# Reading a minibinder interface, one mutant at a time

The target is ABC-three component system middle component 2 from Actinomycetaceae, possibly a single domain of it.

Target sequence: MTIRNLYNTDLSLASRITMILAARPHLARTQRMLVAIDFMATNAANFGMYSTNLHGNSIYSASELATRTQQIHQGIRFAVTRGLIDPQTTPTGIRFKINTTGEQFSRQLMNQYASEFRRAVESILPFVDSHSEDEVIKQVERQGLGTPEEGER

Starting minibinder, 83 residues: MKVLEILDELAEKSDDFLVLHLVGLALKAIEEPMSEKEFKERASEIFSFADFLIKNEKDEEIKKLLKEFKEEFKKFVKEVLSQ

Folding the sequences together gives this model.
Amino acid sequence: MTIRNLYNTDLSLASRITMILAARPHLARTQRMLVAIDFMATNAANFGMYSTNLHGNSIYSASELATRTQQIHQGIRFAVTRGLIDPQTTPTGIRFKINTTGEQFSRQLMNQYASEFRRAVESILPFVDSHSEDEVIKQVERQGLGTPEEGER
Amino acid sequence: MKVLEILDELAEKSDDFLVLHLVGLALKAIEEPMSEKEFKERASEIFSFADFLIKNEKDEEIKKLLKEFKEEFKKFVKEVLSQ
């Protein structure tokens, strides 16, 4: 198990997902948007939105974004299975919204990592709130695809 | 408890978020205290949702697990309401 894997276990990923959704509990978000928000929050200094990157200052690439997508998918599976978030079928696809159980779970996350993650999420949410889902996702994908060190992770 | 084993297997084998949602609803009904009236309402909703999923499921292994879940959940519901 690597240090990066420690932050990406199913429970850790589900915890981050509930904290993201709890920041705007009335909004249902797609998996792609959850990936984008999580990626920005954990790399917020690289996006100019926070003073530190929560998972270190690694250079990221398209393969890291793809890995993050799979990891978030597993975290969503865990969160749904544990009744923390609800899937919602919409004409444009499935979305996820935090429920009362998930909000309570999120509030019980009181360690220093959770506090810092919430602050990172709050630092990026003004950008997220003021842009379309496609614009937010495009920004994250541009950052991942534009790195000269693609494949070095 | 047999119903819990089936729920674990569904969660492990299904990639359908609606099946996983059924698992979450069932676990809450089993683990969380509630009034008899609330329990009956939750159980009725769980059976209806399970029936919907069974009707629409194309994976025969998952469909079999959903049917087994229904049978074991019926036993659990009967035990709760008879005591």

The site combines a target helix carrying His73, Ile76, Arg77 and Thr81 with strands carrying Asp86, Pro87, Ile94 and Phe96. The binder lays its second helix across this surface, reaching the target's Gly83 and Thr101, while its first helix and the following loop meet the target's Arg77. Every structure and binding outcome here is computed, not measured.

All mutations are in the binder. Each mutant is made from, and compared with, the best design so far, called the parent.

## Between the target's helix and strands

What happens on changing serine 14 to tryptophan and phenylalanine 17 to tryptophan? Ser14, in the loop, hydrogen-bonds through its backbone to target Arg77. Phe17, on helix 2, nestles against target His73, Ile76, Arg77, Ile94 and Phe96.

Result: The pair is computed to be strongly unfavorable, and no reliable complex emerges. Two bulky indoles may crowd the site, though either could be responsible.

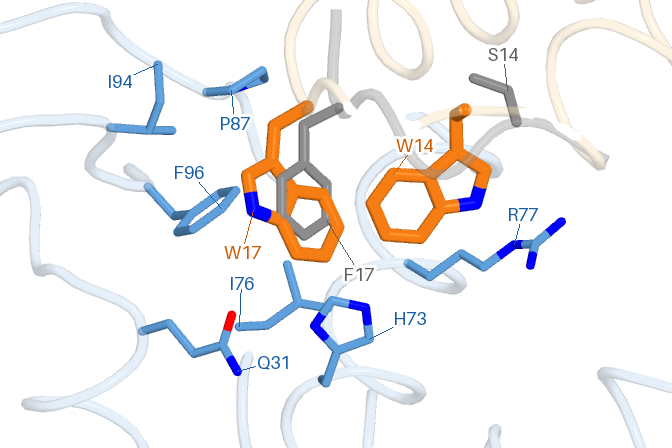
Serine 14 and phenylalanine 17 to tryptophan, with old side chains gray, new ones orange, and target residues, including Arg77 and Phe96, blue. In every panel, a dashed line is a polar contact in that particular model; some don't hold up in repeat predictions, and the text doesn't count them.

What about phenylalanine 17 to tyrosine, adding a hydroxyl to that ring, with leucine 20 to methionine? Leu20, also on helix 2, rests against target Arg77.

Result: This mutant is computed to be unfavorable. Tyr17 hydrogen-bonds to target Gln31 and His73 but leaves Ile94, and Met20 adds target Val80. Binder His21 trades target Asp86 for Val80, while binder Lys28 loses target Gly83. The new hydrogen bonds may come at the expense of the fit farther along the helix.

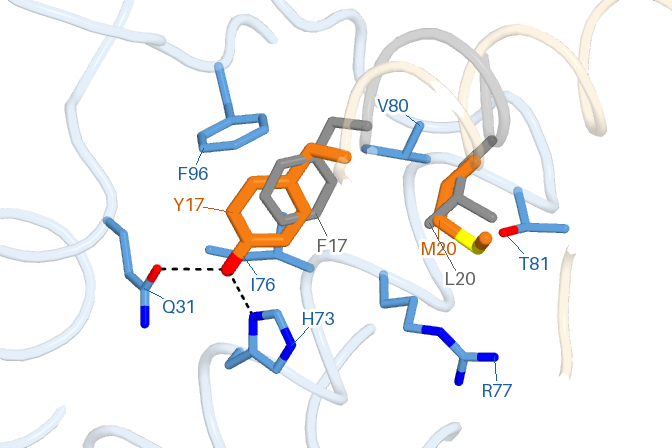
Phenylalanine 17 to tyrosine and leucine 20 to methionine, near target Gln31, His73 and Val80.

How does phenylalanine 17 to proline fare, exchanging the ring between the target's helix and strands for a compact one?

Result: It is computed to be unfavorable. Pro17 keeps target Ile94 and Phe96 but loses the target helix, and binder contacts with target Asp86 and Gly83 disappear. Proline seems too short to span the pocket.

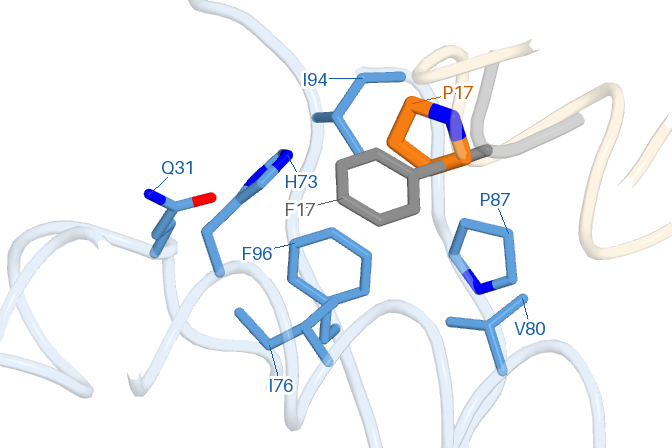
Phenylalanine 17 to proline, among target Ile76, Ile94 and Phe96.

Suppose we change phenylalanine 17 to leucine in that pocket, and leucine 20 to valine beside target Arg77?

Result: The combination is computed to be strongly unfavorable, leaving the binder's placement uncertain. Both side chains stay hydrophobic but shrink, so lost packing is a plausible cause.

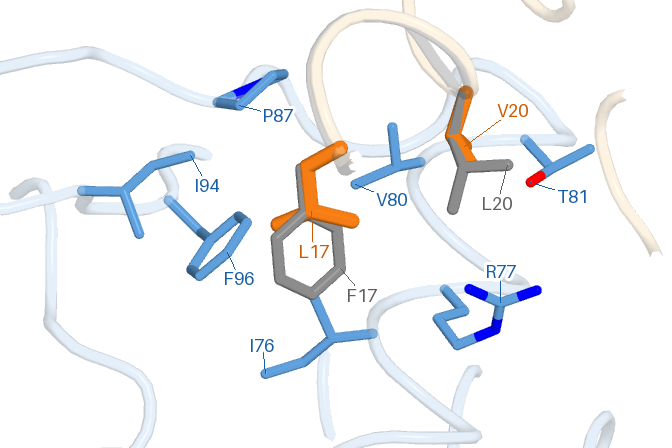
Phenylalanine 17 to leucine and leucine 20 to valine, overlaid on the parent's pose near target Arg77 and Phe96.

What follows from leucine 18 to phenylalanine? This helix 2 residue only grazes target Pro87 and Thr89.

Result: The mutation is computed to be favorable, and Phe18 joins the parent. Its ring lies against target Pro87, Gln88, Thr89 and Ile94. The broader side chain probably covers strand surface that leucine could hardly reach.

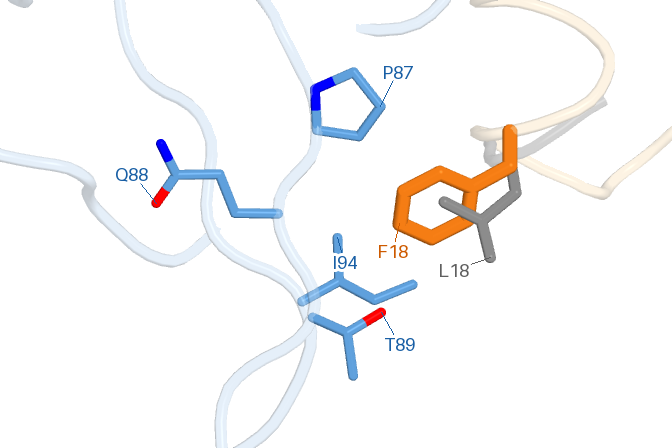
Leucine 18 to phenylalanine, beside target Pro87, Gln88, Thr89 and Ile94.

## Along the binder's second helix

Farther along, Leu27 lightly brushes target Ile3, Thr81 and Arg82. What does leucine 27 to tyrosine do?

Result: The change is computed to be about neutral and is not kept. Tyr27 merely skims target Thr81, and binder Lys28 loses its packing against target Thr101. The ring apparently finds little to cover.

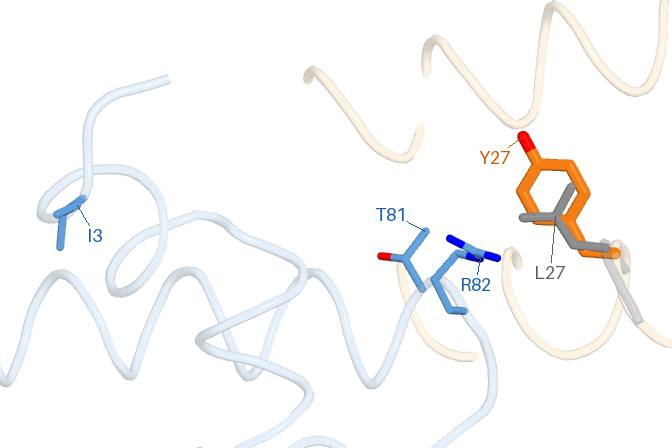
Leucine 27 to tyrosine, near target Ile3, Thr81 and Arg82.

Binder Lys28 lies against target Gly83 and Thr101, hydrogen-bonding to the glycine's backbone and to the threonine. How does lysine 28 to arginine compare?

Result: Although the charge is conserved, arginine is computed to be strongly unfavorable. It bonds to the backbone of target Thr81 instead, while binder His21 and Val23 lose target Asp86 and Thr81, respectively. Lysine's reach and compact tip seem to matter beyond its charge.

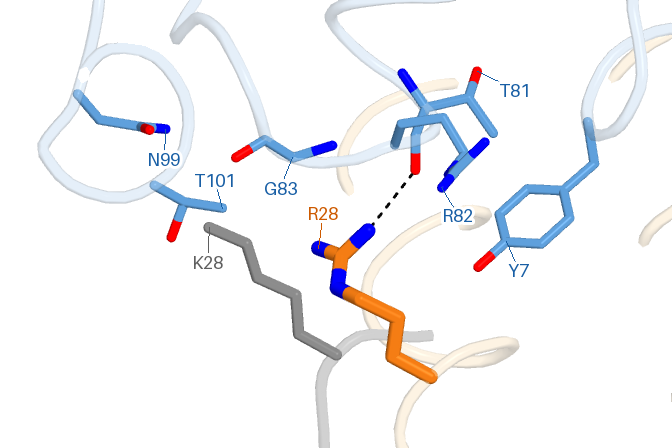
Lysine 28 to arginine, with target Thr81, Gly83 and Thr101.

What does phenylalanine 17 to leucine do alone? In this parent, the ring touches target Pro87 as well as its original partners.

Result: The single mutation is computed to be strongly unfavorable, with no dependable binding pose. Hydrophobicity alone appears insufficient, and the pocket probably needs the ring's size and flat shape.

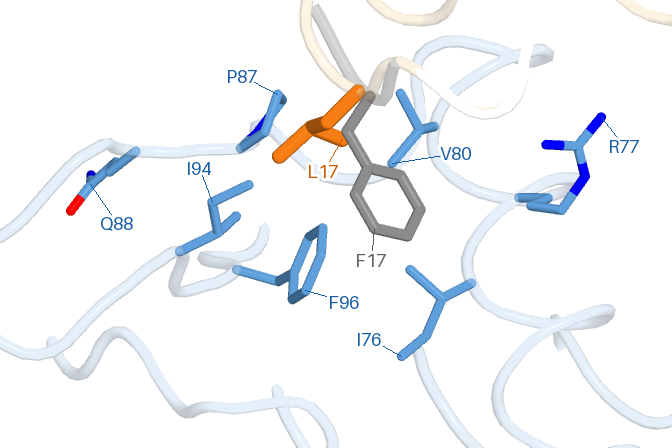
Phenylalanine 17 to leucine, overlaid on the parent's pose among target Ile76, Pro87 and Phe96.

## The first helix, the loop and their neighbors

What if we change aspartate 8 to glutamate and aspartate 15 to alanine? On helix 1, Asp8 touches target Thr2 and Ile3 and hydrogen-bonds to the latter's backbone. In the loop, Asp15 forms a salt bridge with target Arg77.

Result: Together they are computed to be strongly unfavorable, and the binder cannot be placed reliably. Alanine cannot form the salt bridge, and glutamate may overshoot the backbone bond, but these effects are not separated.

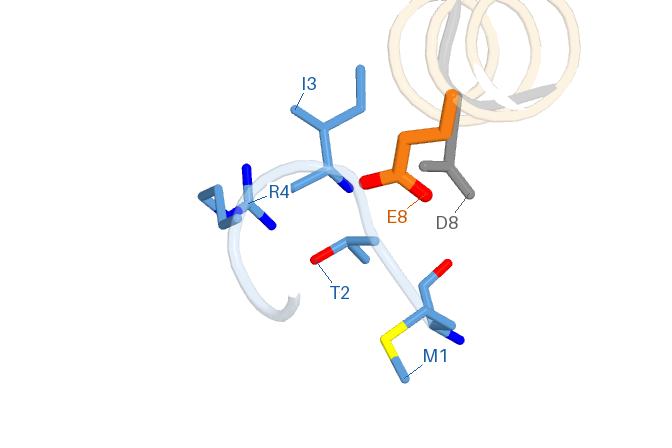
Aspartate 8 to glutamate, overlaid on the parent's pose near target Thr2 and Ile3.

On helix 2, binder Gly24 shares a backbone-to-backbone hydrogen bond with target Thr81. What comes of glycine 24 to histidine?

Result: Histidine is computed to be strongly unfavorable. It touches target Gly83, but the Thr81 bond disappears, as does binder Lys28's bond to Gly83. Binder His21 and Val23 also lose packing. A side chain here probably wedges apart backbones that glycine lets meet.

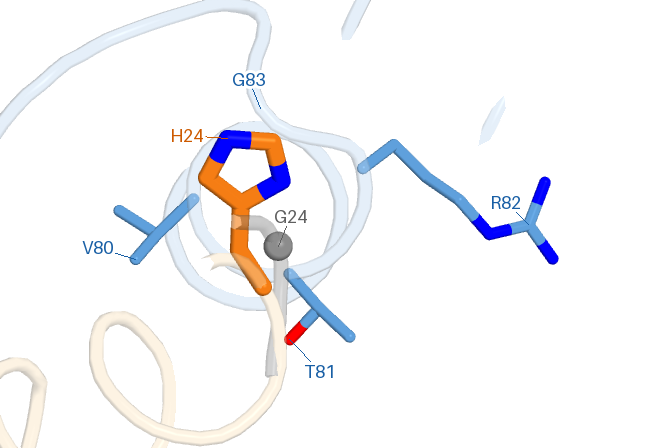
Glycine 24 to histidine, beside target Thr81 and Gly83.

How about aspartate 16 to asparagine with phenylalanine 17 to proline? Asp16, in the loop, has no persistent target partner, whereas Phe17 spans the pocket.

Result: This pairing is computed to be strongly unfavorable. Asn16 remains unengaged, and Pro17 reaches only target Pro87, Ile94 and Phe96. Packing against target Thr89, Asp86 and Gly83 is also lost. Proline's failure to reach the target helix again offers a likely explanation, though Asn16 may contribute.

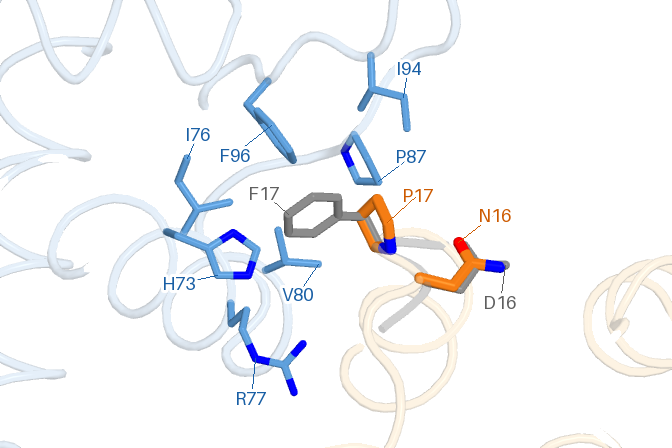
Aspartate 16 to asparagine and phenylalanine 17 to proline, near target Arg77, Pro87 and Phe96.

What should we expect from phenylalanine 17 to methionine in the pocket, plus glutamate 31 to lysine? Glu31, on helix 2, forms a salt bridge with target Arg82.

Result: The mutant is computed to be strongly unfavorable and yields no trustworthy pose. Lysine may repel the arginine, while methionine gives up the aromatic ring, so both are suspects.

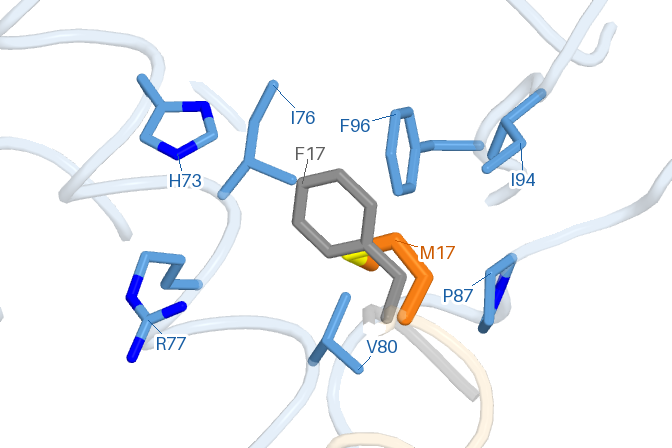
Phenylalanine 17 to methionine, overlaid on the parent's pose among target His73, Ile76 and Phe96.

And lysine 28 to isoleucine, placing a branched hydrocarbon where the amine bonds to target Gly83 and Thr101?

Result: Isoleucine is computed to be strongly unfavorable, with no convincing complex. Its shorter side chain cannot make those hydrogen bonds, which likely explains the loss.

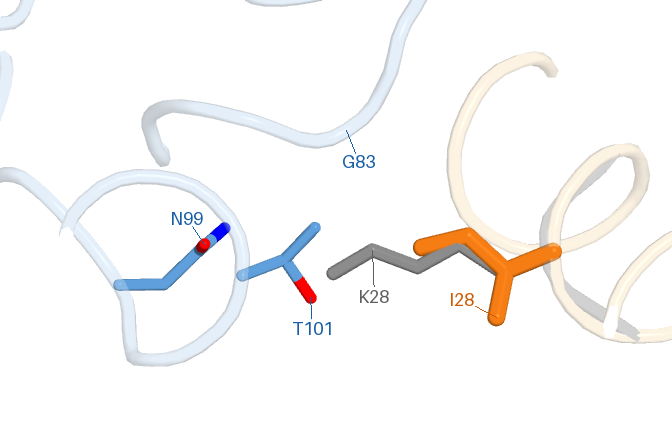
Lysine 28 to isoleucine, overlaid on the parent's pose near target Gly83, Asn99 and Thr101.

Binder Leu4, on helix 1, makes no lasting contact with the target. What is the effect of leucine 4 to phenylalanine?

Result: It is computed to be essentially neutral, so the parent stays. Phe4 is equally unengaged, presumably lying outside the interface.

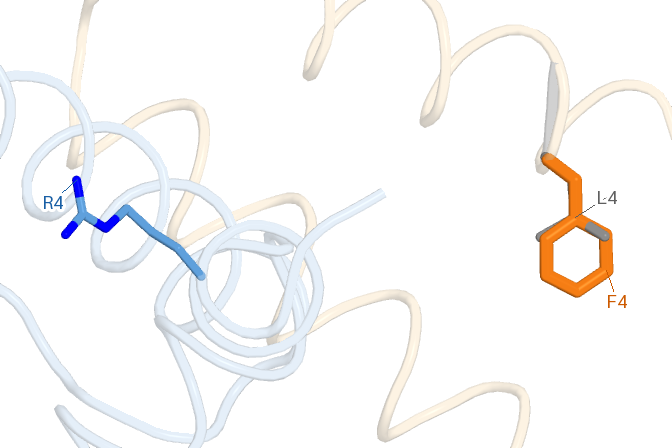
Leucine 4 to phenylalanine, with target Arg4.

What happens when glutamate 12 to tryptophan accompanies phenylalanine 17 to methionine in the pocket? Glu12, on helix 1, just brushes target Met1 and Arg77.

Result: The two are computed to be unfavorable. Trp12 only grazes target Asn5 and Arg77. Met17 holds target Ile76, Arg77 and Phe96 but loses His73, Pro87 and Ile94, and binder Lys28 stops packing against target Thr101. A flexible chain seems to fill the pocket less completely than the ring.

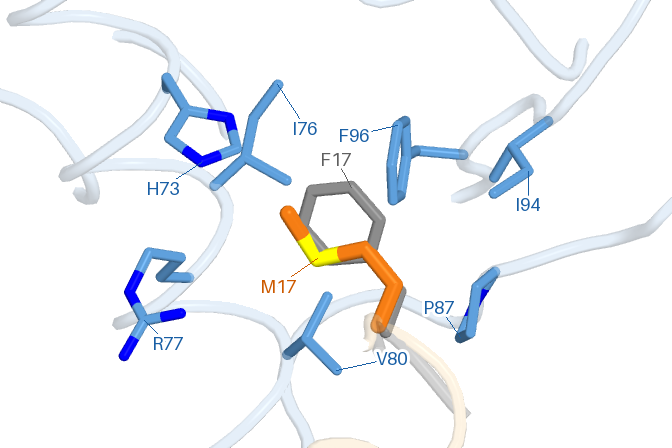
Phenylalanine 17 to methionine, among target Ile76, Arg77 and Phe96.

## Around the target's Thr81, Arg82 and Gly83

How do lysine 28 to arginine and glutamate 31 to leucine fare together? The lysine bonds to target Gly83 and Thr101, and the glutamate pairs with target Arg82.

Result: This combination is computed to be unfavorable. Arg28 makes only glancing contacts, Leu31 leans on target Tyr7, and binder Phe18 loses target Thr89. The new packing probably cannot repay the lost polar bonds. Why the penalty is milder than for Arg28 alone remains uncertain.

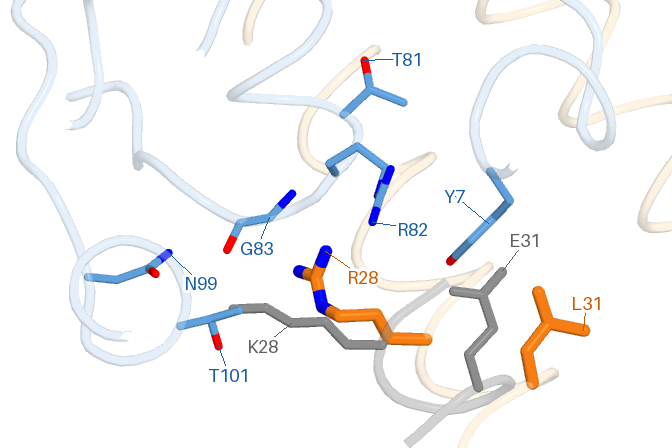
Lysine 28 to arginine and glutamate 31 to leucine, near target Tyr7, Arg82 and Gly83.

What about leucine 27 to asparagine with phenylalanine 76 to tyrosine? Leu27 sits loosely by target Ile3, Thr81 and Arg82, while binder Phe76, on helix 4, has no regular target contact.

Result: The mutant is computed to be strongly favorable and becomes the parent, carrying both mutations. Asn27 hydrogen-bonds to the backbone of target Thr81. Binder Ala11 and Leu20 now also touch that threonine, and binder Glu32 bonds to target Thr101. The short amide plausibly seats the helix more closely, but an indirect contribution from Tyr76 cannot be excluded.

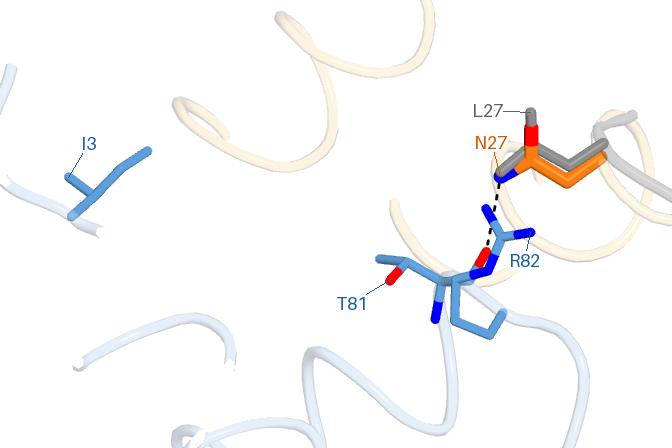
Leucine 27 to asparagine, near target Ile3, Thr81 and Arg82.

In this parent, Lys28 bonds to the backbone of target Gly83 and lies against Gly83 and Thr101. What does lysine 28 to leucine do?

Result: Leucine is computed to be strongly unfavorable. It retains only packing against target Gly83, the binder shifts position, and its Phe18 loses target Gln88. The lysine's hydrogen bond probably helps hold the helix in place.

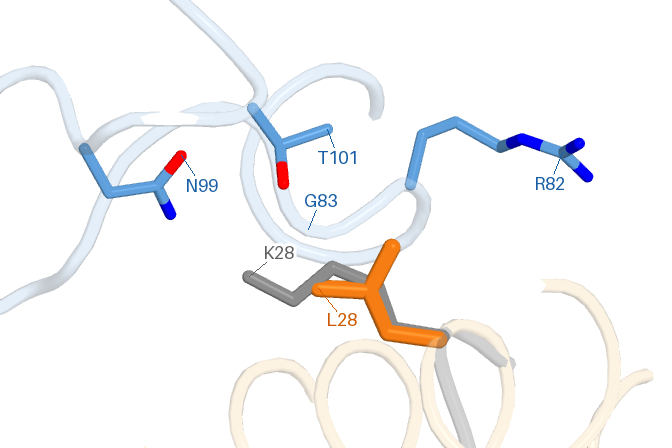
Lysine 28 to leucine, with target Gly83, Asn99 and Thr101.

## The whole interface

The best design carries leucine 18 to phenylalanine, leucine 27 to asparagine and phenylalanine 76 to tyrosine. Relative to the start, it is computed to be strongly favorable.

Its sequence: MKVLEILDELAEKSDDFFVLHLVGLANKAIEEPMSEKEFKERASEIFSFADFLIKNEKDEEIKKLLKEFKEEFKKYVKEVLSQ

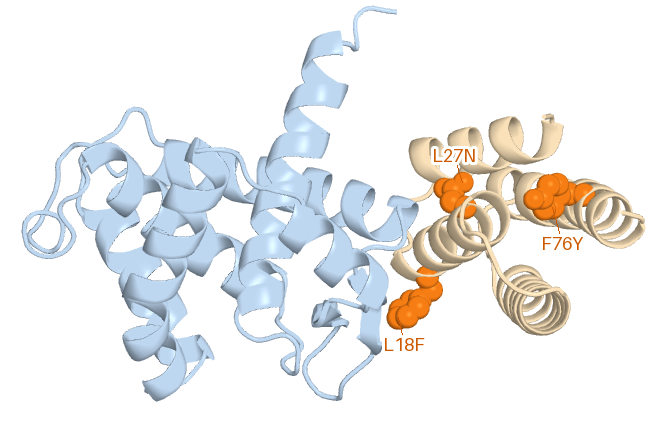
The final complex, with the target pale blue, the binder pale orange and the side chains that differ from the start as orange spheres.

The predictions favor two phenylalanines on the binder's second helix: Phe17 to span the pocket between the target's helix and strands, and Phe18 to cover the strands beside it. Farther along, they favor Gly24 for a close backbone approach and Lys28 to bond with target Gly83. They also favor Asn27 against the backbone of target Thr81, though it is tested only alongside Tyr76.

Binder Leu20, His21 and Val23 supply further packing, and acidic Asp15 and Glu31 pair with target Arg77 and Arg82. Those salt bridges look worth keeping, although the evidence comes from double mutants. Larger rings at binder positions 4 and 27 bring no predicted gain. The predictions argue most clearly against replacing Phe17, adding bulk at Gly24, or exchanging Lys28, even for arginine.